# Designing a minibinder against a Nonomuraea EFTu/EF1A C-terminal domain-containing protein

The target is a translation elongation factor EFTu/EF1A C-terminal domain-containing protein from Nonomuraea.

Target sequence: MSKMDDFQGDQRRLLREMLTSGEPHFEVRLTLVKTEEGGRQGRIVHGYRPQLWIGQRLASGDMIHWDSRLYPRSDRGIKPGETGKALMFLLSLPSAVLQVGEHLEFYEGRRRVAIGEVLSAVNLP

Starting minibinder: MTREERIALLERRKKKFEEFKAEALSKDPENYSDEDKWIRDVVISNASFQIELINKRIERLKAEQ

Predicted complex (target, then binder):
């Protein structure tokens, strides 16, 4: 193999090592709500930080949201109305709470901006 | 675990993320595939975020005297 493979191997190894050292992360499929249906005006891009909702509520009925960070696989991001894959990181939600196939909703304030599904759990202790 | 021990653990974790970030930055991405450029961006962005989060946690612990 060539010098190019060495470059690719280094970055993949580094990502793997970082993921095993850090916060829970998941590969997810996202579908953004269309703008005309109340979604965002623009695409999401690398490092987007929406609020995640997985169905949890306080006794008051208020949603319990979790901070998330999304890295779309496409360098163009994901537009309203589109479906795409992303890597998702969570700050505080234990990875054991989310299973493959888990339904996800993403918010900016009270506005739902995306729905999603867990495709894999990539950082397990 | 004492407050000082908790801070020390956080400093060690922070150092790991600083090392991940530094290693990613030390490589010239010019000849990387699109996927490897994406991977590099993820490493740098997430490590930077983890460092920021850890710093905030340490500051909270120091303020809890």
């Amino acid at each position: 193999m060539s010098k190019m493979d060495d470059f690719q191997g280094d970055q993949r190894r580094l990502l793997r090592e970082m993921l095993t050292s850090g916060e829970p992360h998941f590969e997810v499929r996202l579908t953004l709500v269309k703008t005309e249906e109340g979604g965002r005006q623009g695409r999401i891009v690398h490092g987007y930080r929406p609020q995640l909702w997985i169905g949890q509520r306080l006794a008051s009925g208020d949603m319990i949201h979790w901070d998330s960070r999304l890295y779309p696989r496409s360098d163009r991001g994901i537009k309203p109305g589109e479906t795409g894959k992303a890597l998702m990181f969570l700050l505080s939600l234990p990875s054991a709470v989310l299973q493959v196939g888990e339904h996800l909703e993403f918010y900016e304030g009270r506005r739902r901006v995306a729905i999603g599904e867990v495709l894999s759990a990539v950082n397990l202790p | 675990m004492t407050r000082e021990e908790r801070i020390a653990l956080l400093e060690r974790r922070k150092k790991k993320f600083e090392e991940f970030k530094a290693e990613a930055l030390s490589k010239d991405p010019e000849n990387y595939s699109d996927e490897d450029k994406w991977i590099r961006d993820v490493v740098i962005s997430n490590a930077s975020f983890q460092i920021e989060l850890i710093n905030k946690r340490i500051e909270r612990l120091k303020a809890e005297q």

All structures and effects on binding described here were predicted computationally rather than measured.

## Mutant 1

Ile39→Leu/Leu53→Pro was predicted to bind more weakly than the starting design. In the binder's second helix, Ile39 had rested against target Gln11, Arg12 and Leu15, while Leu53 only grazed target Leu91. The mutant could not be placed reliably; proline may have disrupted the helix.

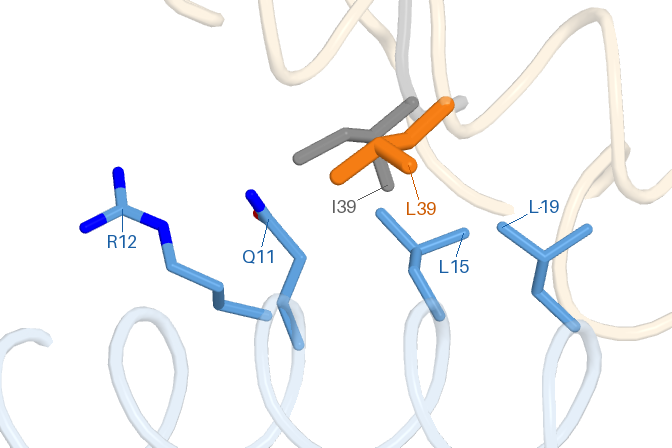
Ile39→Leu near target Gln11, Arg12 and Leu15, with the old side chain gray, the new one orange and target residues blue. Each close-up shows one of several predicted models, with close polar atoms joined by dashes; some don't hold up in repeat predictions, and the text doesn't count them.

## Mutant 2

Predicted binding was reduced by Phe20→Tyr/Glu23→Ile/Glu35→Gln/Val43→Ile. The binder's glutamates had paired with target Arg13 and Arg12, and Phe20 and Val43 had lain along the same target helix. Losing those charges plausibly hurt, but the pose was too uncertain to tell.

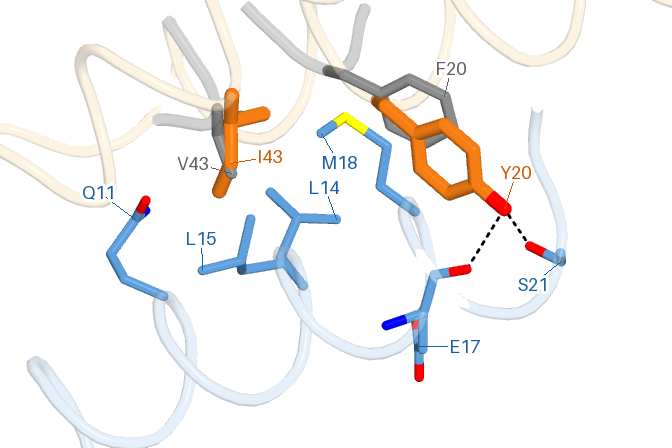
Phe20→Tyr and Val43→Ile beside target Leu14, Leu15, Glu17 and Met18.

## Mutant 3

Ile39→Leu/Asp41→Ile/Asn46→Leu/Ala47→Ser was a poorer predicted binder, with no dependable pose. Binder Asn46 had hydrogen-bonded to target Arg69 through a polar side chain that leucine lacks, though any of these second-helix changes could have contributed.

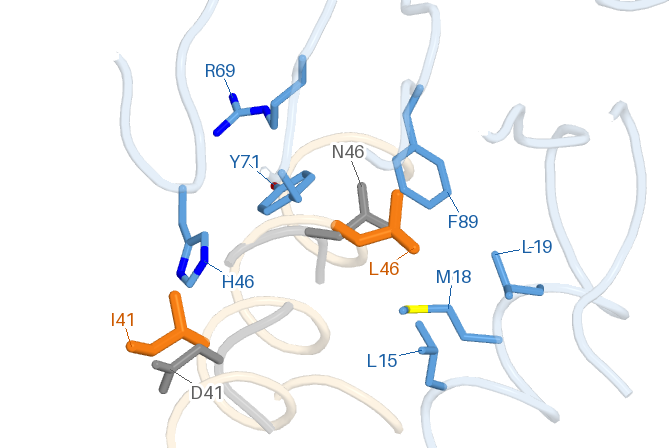
Asn46→Leu and Asp41→Ile with target Met18, His46, Arg69, Tyr71 and Phe89.

## Mutant 4

Phe49→His was expected to hurt. The second-helix phenylalanine had packed against target Arg49, Arg69 and Leu91. No convincing complex emerged with histidine, suggesting that this patch prefers a larger, less polar ring.

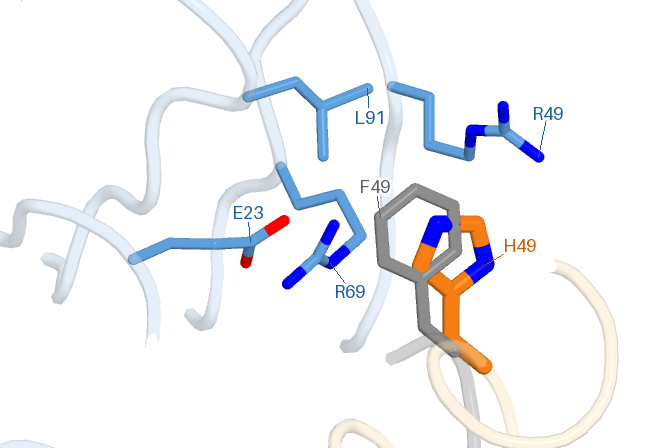
Phe49→His among target Arg49, Arg69 and Leu91.

## Mutant 5

Glu23→Asn/Arg40→Glu was expected to be a weaker binder. It removed binder Glu23's charge partnership with target Arg13 and reversed the charge lying against target Gln11. Its placement was uncertain, so the effects could not be separated.

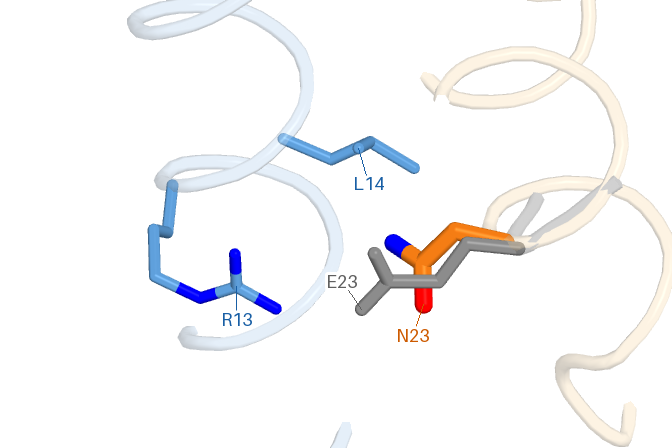
Glu23→Asn, overlaid on the earlier pose, near target Arg13 and Leu14.

## Mutant 6

Asn46→His was predicted to bind much more tightly and became the current lead. Asparagine, midway along the second helix, had touched target Met18 and Phe89 and hydrogen-bonded to Arg69. Histidine gave up that bond but kept the packing and a backbone hydrogen bond to target Tyr71. It also packed against Tyr71 and added hydrogen bonds to that residue and target Glu23. A ring able to both pack and hydrogen-bond seemed well suited to this partly polar site.

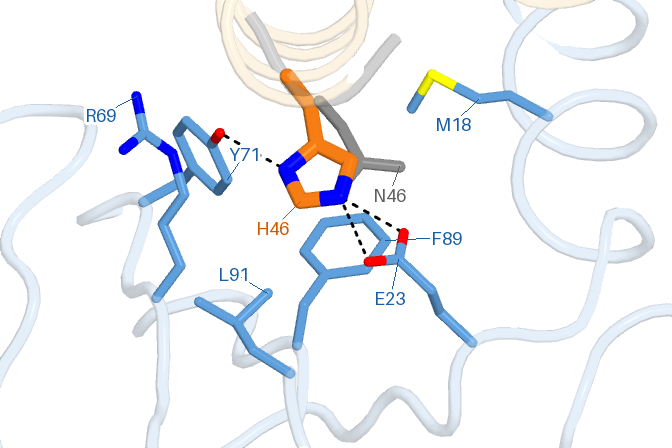
Asn46→His among target Met18, Glu23, Arg69, Tyr71 and Phe89.

## Mutant 7

Predicted binding improved with Phe20→Trp/Ala47→Ser, and both changes were carried forward. In the first helix, tryptophan preserved phenylalanine's packing on target Glu17 and Met18 and added a hydrogen bond to Glu17, which its indole NH allows. Ser47, like alanine, only brushed target Met18. Tryptophan was the likelier contributor, although neither was tested alone.

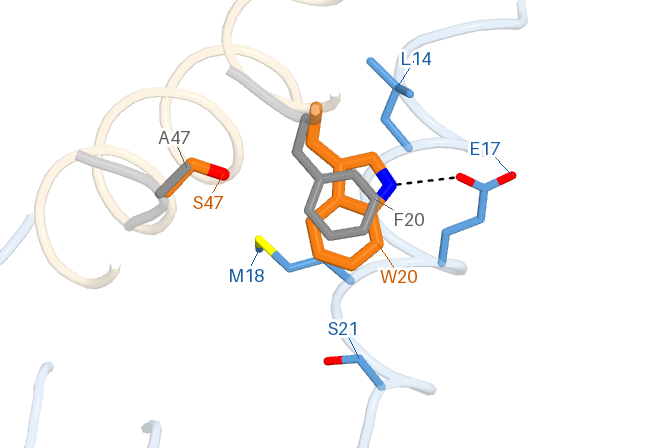
Phe20→Trp and Ala47→Ser beside target Leu14, Glu17, Met18 and Ser21.

## Mutant 8

Glu35→Arg/Ile39→Val/Ser45→Met/Phe49→Thr was predicted to bind more weakly than the current lead. Binder Glu35 had by now paired with target Arg73, so arginine turned an attraction into a likely repulsion. Val39 kept isoleucine's contacts, and Met45 traded a hydrogen bond to target Arg69 for packing on target His46 and Tyr71. Thr49 hydrogen-bonded to Arg69 but no longer reached target Arg49.

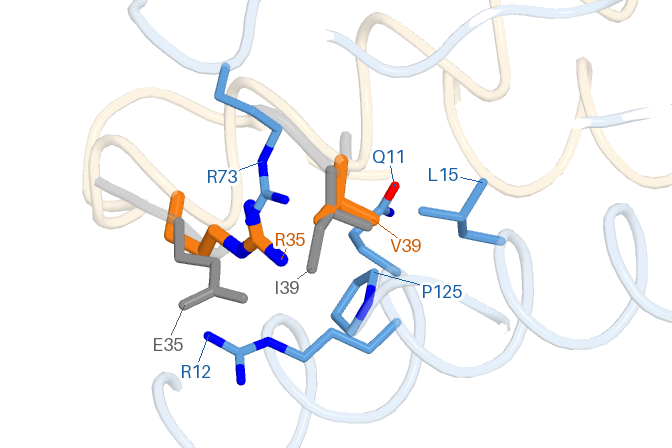
Ile39→Val and Glu35→Arg with target Gln11, Arg12, Leu15 and Arg73.

## Mutant 9

Ser45→Asp gave a poorer predicted binder. Serine had hydrogen-bonded to target Arg69; aspartate formed a salt bridge there and also packed against and hydrogen-bonded to target Tyr71. These favorable-looking contacts did not explain the result.

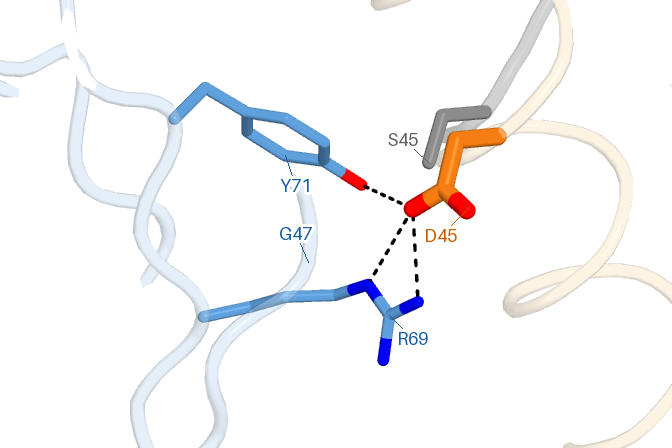
Ser45→Asp near target Gly47, Arg69 and Tyr71.

## Mutant 10

Predicted binding fell sharply with Ala24→Lys/Lys27→Ala/Ser47→Val/Gln50→Asn, and no trustworthy pose remained. Lys27, in the binder's loop, had paired with target Asp10, and Gln50 had hydrogen-bonded to target Glu23. Shortening them may have broken those links, while larger residues at 24 and 47 may have crowded the target helix.

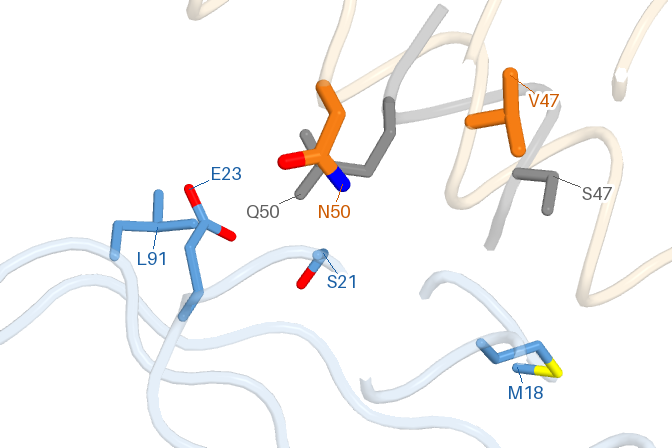
Gln50→Asn and Ser47→Val near target Met18, Ser21 and Glu23.

## Mutant 11

Asp36→Glu left predicted binding essentially unchanged and was not kept. Early in the second helix, aspartate had formed a salt bridge with target Arg12, whereas glutamate only skimmed Gln11 and Arg12. That bridge therefore appeared dispensable.

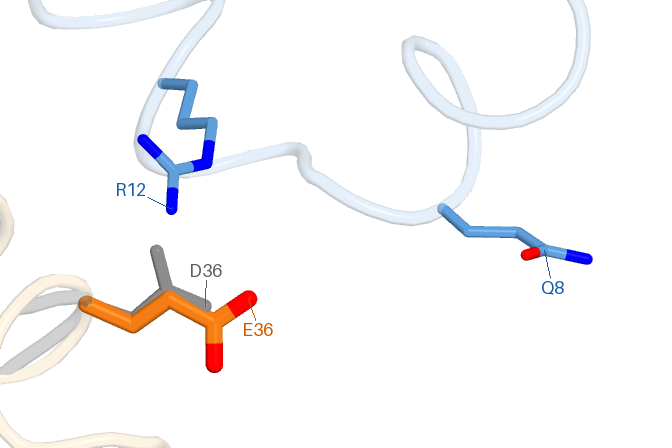
Asp36→Glu beside target Gln8 and Arg12.

## Mutant 12

Asp36→Gln/Ile39→Ala/Ser45→Asp/Gln50→Lys was expected to be a stronger binder and became the current lead. Gln36 exchanged the salt bridge for hydrogen bonds to the backbone of target Gln8, Gln11 and Arg12, a role that suits a neutral amide at the start of a helix. Ala39 retained isoleucine's partners, perhaps letting the helices sit closer. Lys50 replaced a hydrogen bond to target Glu23 with a salt bridge, and binder Arg13 engaged target Ser21 and Glu23, although Trp20 lost its hydrogen bond to target Glu17.

Asp45 made the same contacts as when it had been unfavorable alone, so it either depended on the new context or was offset by the other changes.

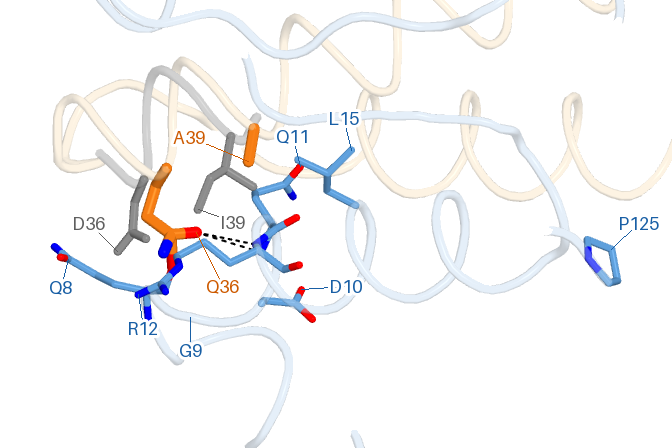
Asp36→Gln and Ile39→Ala against target Gln8, Gly9, Gln11, Arg12 and Leu15.

## Mutant 13

Arg13→Tyr/Phe17→Leu/Trp38→Tyr/Lys50→Ile was a far poorer predicted binder and could not be docked with confidence. Both positive charges that had paired with target Glu23 were gone. So were Phe17, against target Met18, and Trp38, which had packed on target Leu15, Arg73 and Leu87 and hydrogen-bonded to the Pro72 backbone. Any of these losses could have mattered.

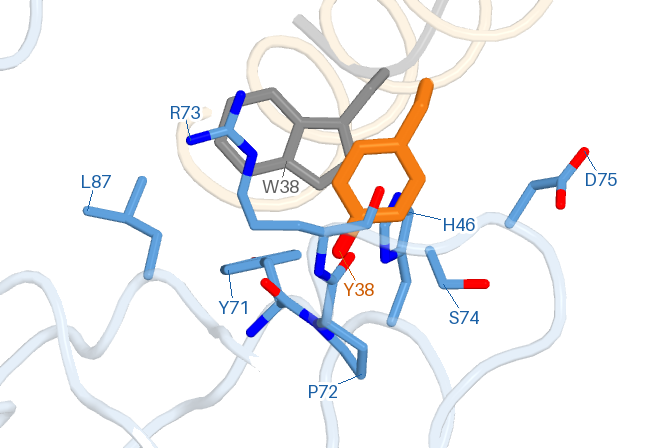
Trp38→Tyr, overlaid on the earlier pose, near target Pro72, Arg73 and Leu87.

## Mutant 14

Asp45→Glu reduced predicted binding. Aspartate's salt bridge to target Arg69 and hydrogen bond to Tyr71 gave way to glancing contacts. With the charge unchanged, the extra methylene probably put the carboxylate out of register.

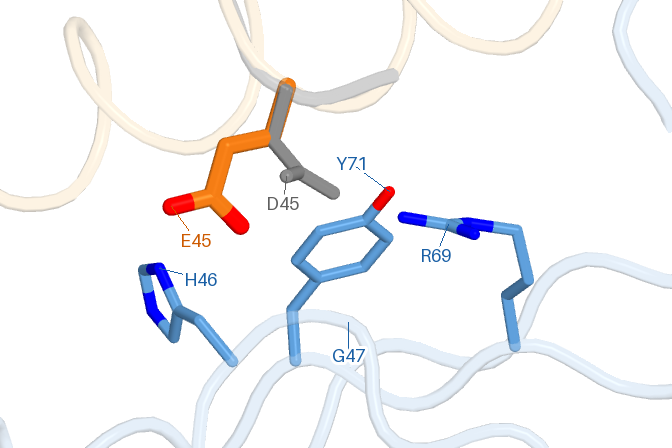
Asp45→Glu near target His46, Gly47, Arg69 and Tyr71.

## Mutant 15

Lys27→Arg/Glu35→Ala/Phe49→Arg/Lys50→Glu was expected to hurt badly. Lys27 had been only marginally engaged, but Glu35 had paired with target Arg73. The last two changes would put arginine beside target Arg49 and Arg69, and glutamate beside target Glu23. Repulsion was a reasonable suspect, though no reliable pose supported it.

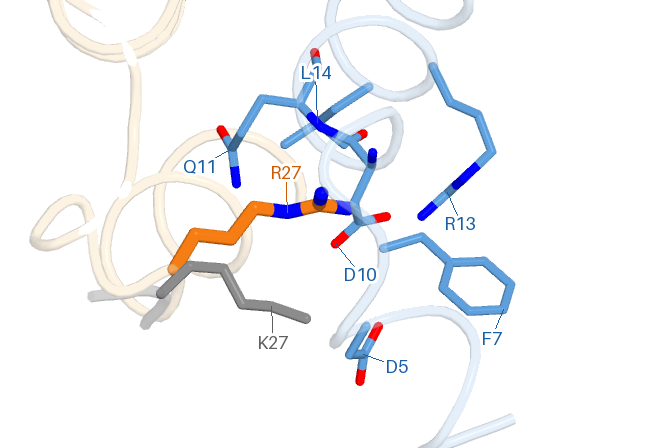
Lys27→Arg, overlaid on the earlier pose, near target Phe7, Asp10 and Gln11.

## Mutant 16

Arg13→His/Gln36→Tyr was predicted to bind much more weakly. Binder Arg13 had reached from the first helix to target Ser21 and Glu23, whereas histidine made no lasting contact. Tyr36 packed on target Gln8 and Arg12 and hydrogen-bonded to Arg12, but lacked glutamine's backbone bonds. Polar anchoring thus seemed to suffer at both ends of the target helix.

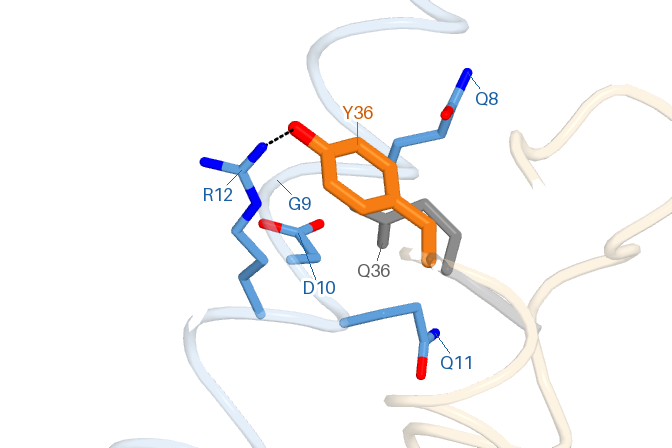
Gln36→Tyr against target Gln8, Gly9, Gln11 and Arg12.

## Mutant 17

Trp20→Met/Gln36→Asp/Arg40→Tyr/His46→Asn was expected to be a far weaker binder. Met20 barely reached the target helix that tryptophan had covered, and Asp36 swapped backbone bonds for the old salt bridge to target Arg12. Tyr40 extended its contact from target Gln11 to Leu14. Asn46 regained target Arg69 but lost Tyr71, Phe89 and Glu23, and binder Arg13 also disengaged. Given mutant 6, reverting His46 probably contributed.

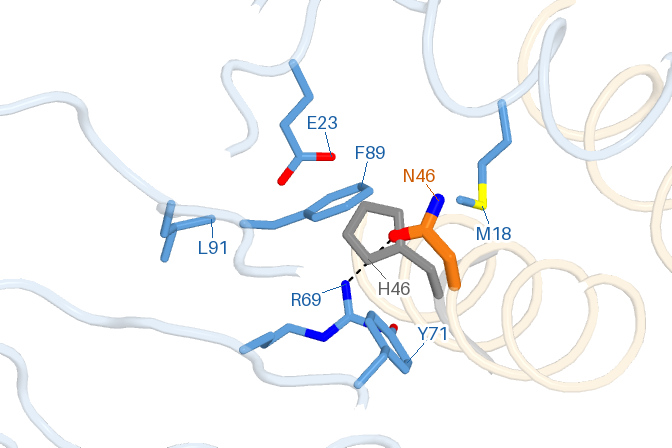
His46→Asn among target Met18, Glu23, Arg69, Tyr71 and Phe89.

## The final design

Mutant 12 was the best design overall, carrying Phe20→Trp/Asp36→Gln/Ile39→Ala/Ser45→Asp/Asn46→His/Ala47→Ser/Gln50→Lys. It was predicted to bind far more tightly than the starting design, with a confidently modelled interface.

Final sequence: MTREERIALLERRKKKFEEWKAEALSKDPENYSDEQKWARDVVIDHSSFKIELINKRIERLKAEQ

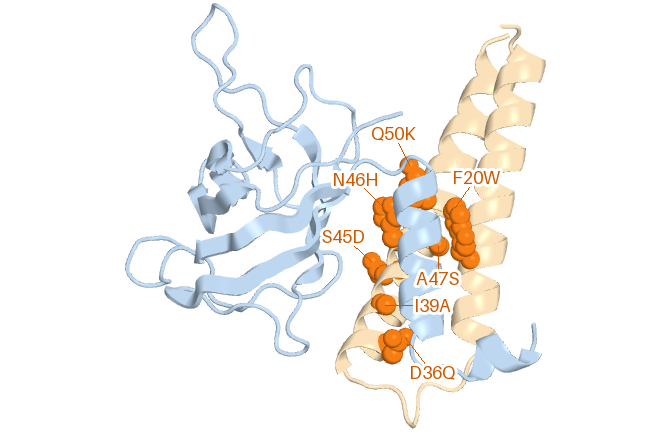
The final complex, with the target pale blue, the binder pale orange and side chains that differ from the start as orange spheres.

## What this target wants

The predictions most clearly favored histidine at binder position 46, packing among target Met18, Tyr71 and Phe89 while hydrogen-bonding to target Glu23. Phenylalanine at 49, against target Arg49, Arg69 and Leu91, was preferred to histidine. Aspartate at 45 beat glutamate, but on its own did not improve on serine.

The remaining preferences rested on combined changes or modelled contacts. Binder Phe17, Trp20, Ala39, Val42 and Val43 supplied nonpolar cover for the target helix, and Trp38 reached target Arg73 and Leu87. Binder Gln36 offered an amide to the backbone at the start of that helix. Charges were complementary, with binder Arg13 and Lys50 facing target Glu23, and binder Glu35 facing target Arg73.

The predictions argued against placing like charges at those sites, shrinking the aromatic anchors, or putting proline in the second helix. They also cautioned against trusting a salt bridge on sight, since one was lost at position 36 without predicted cost and another was gained at 45 while predicted binding fell.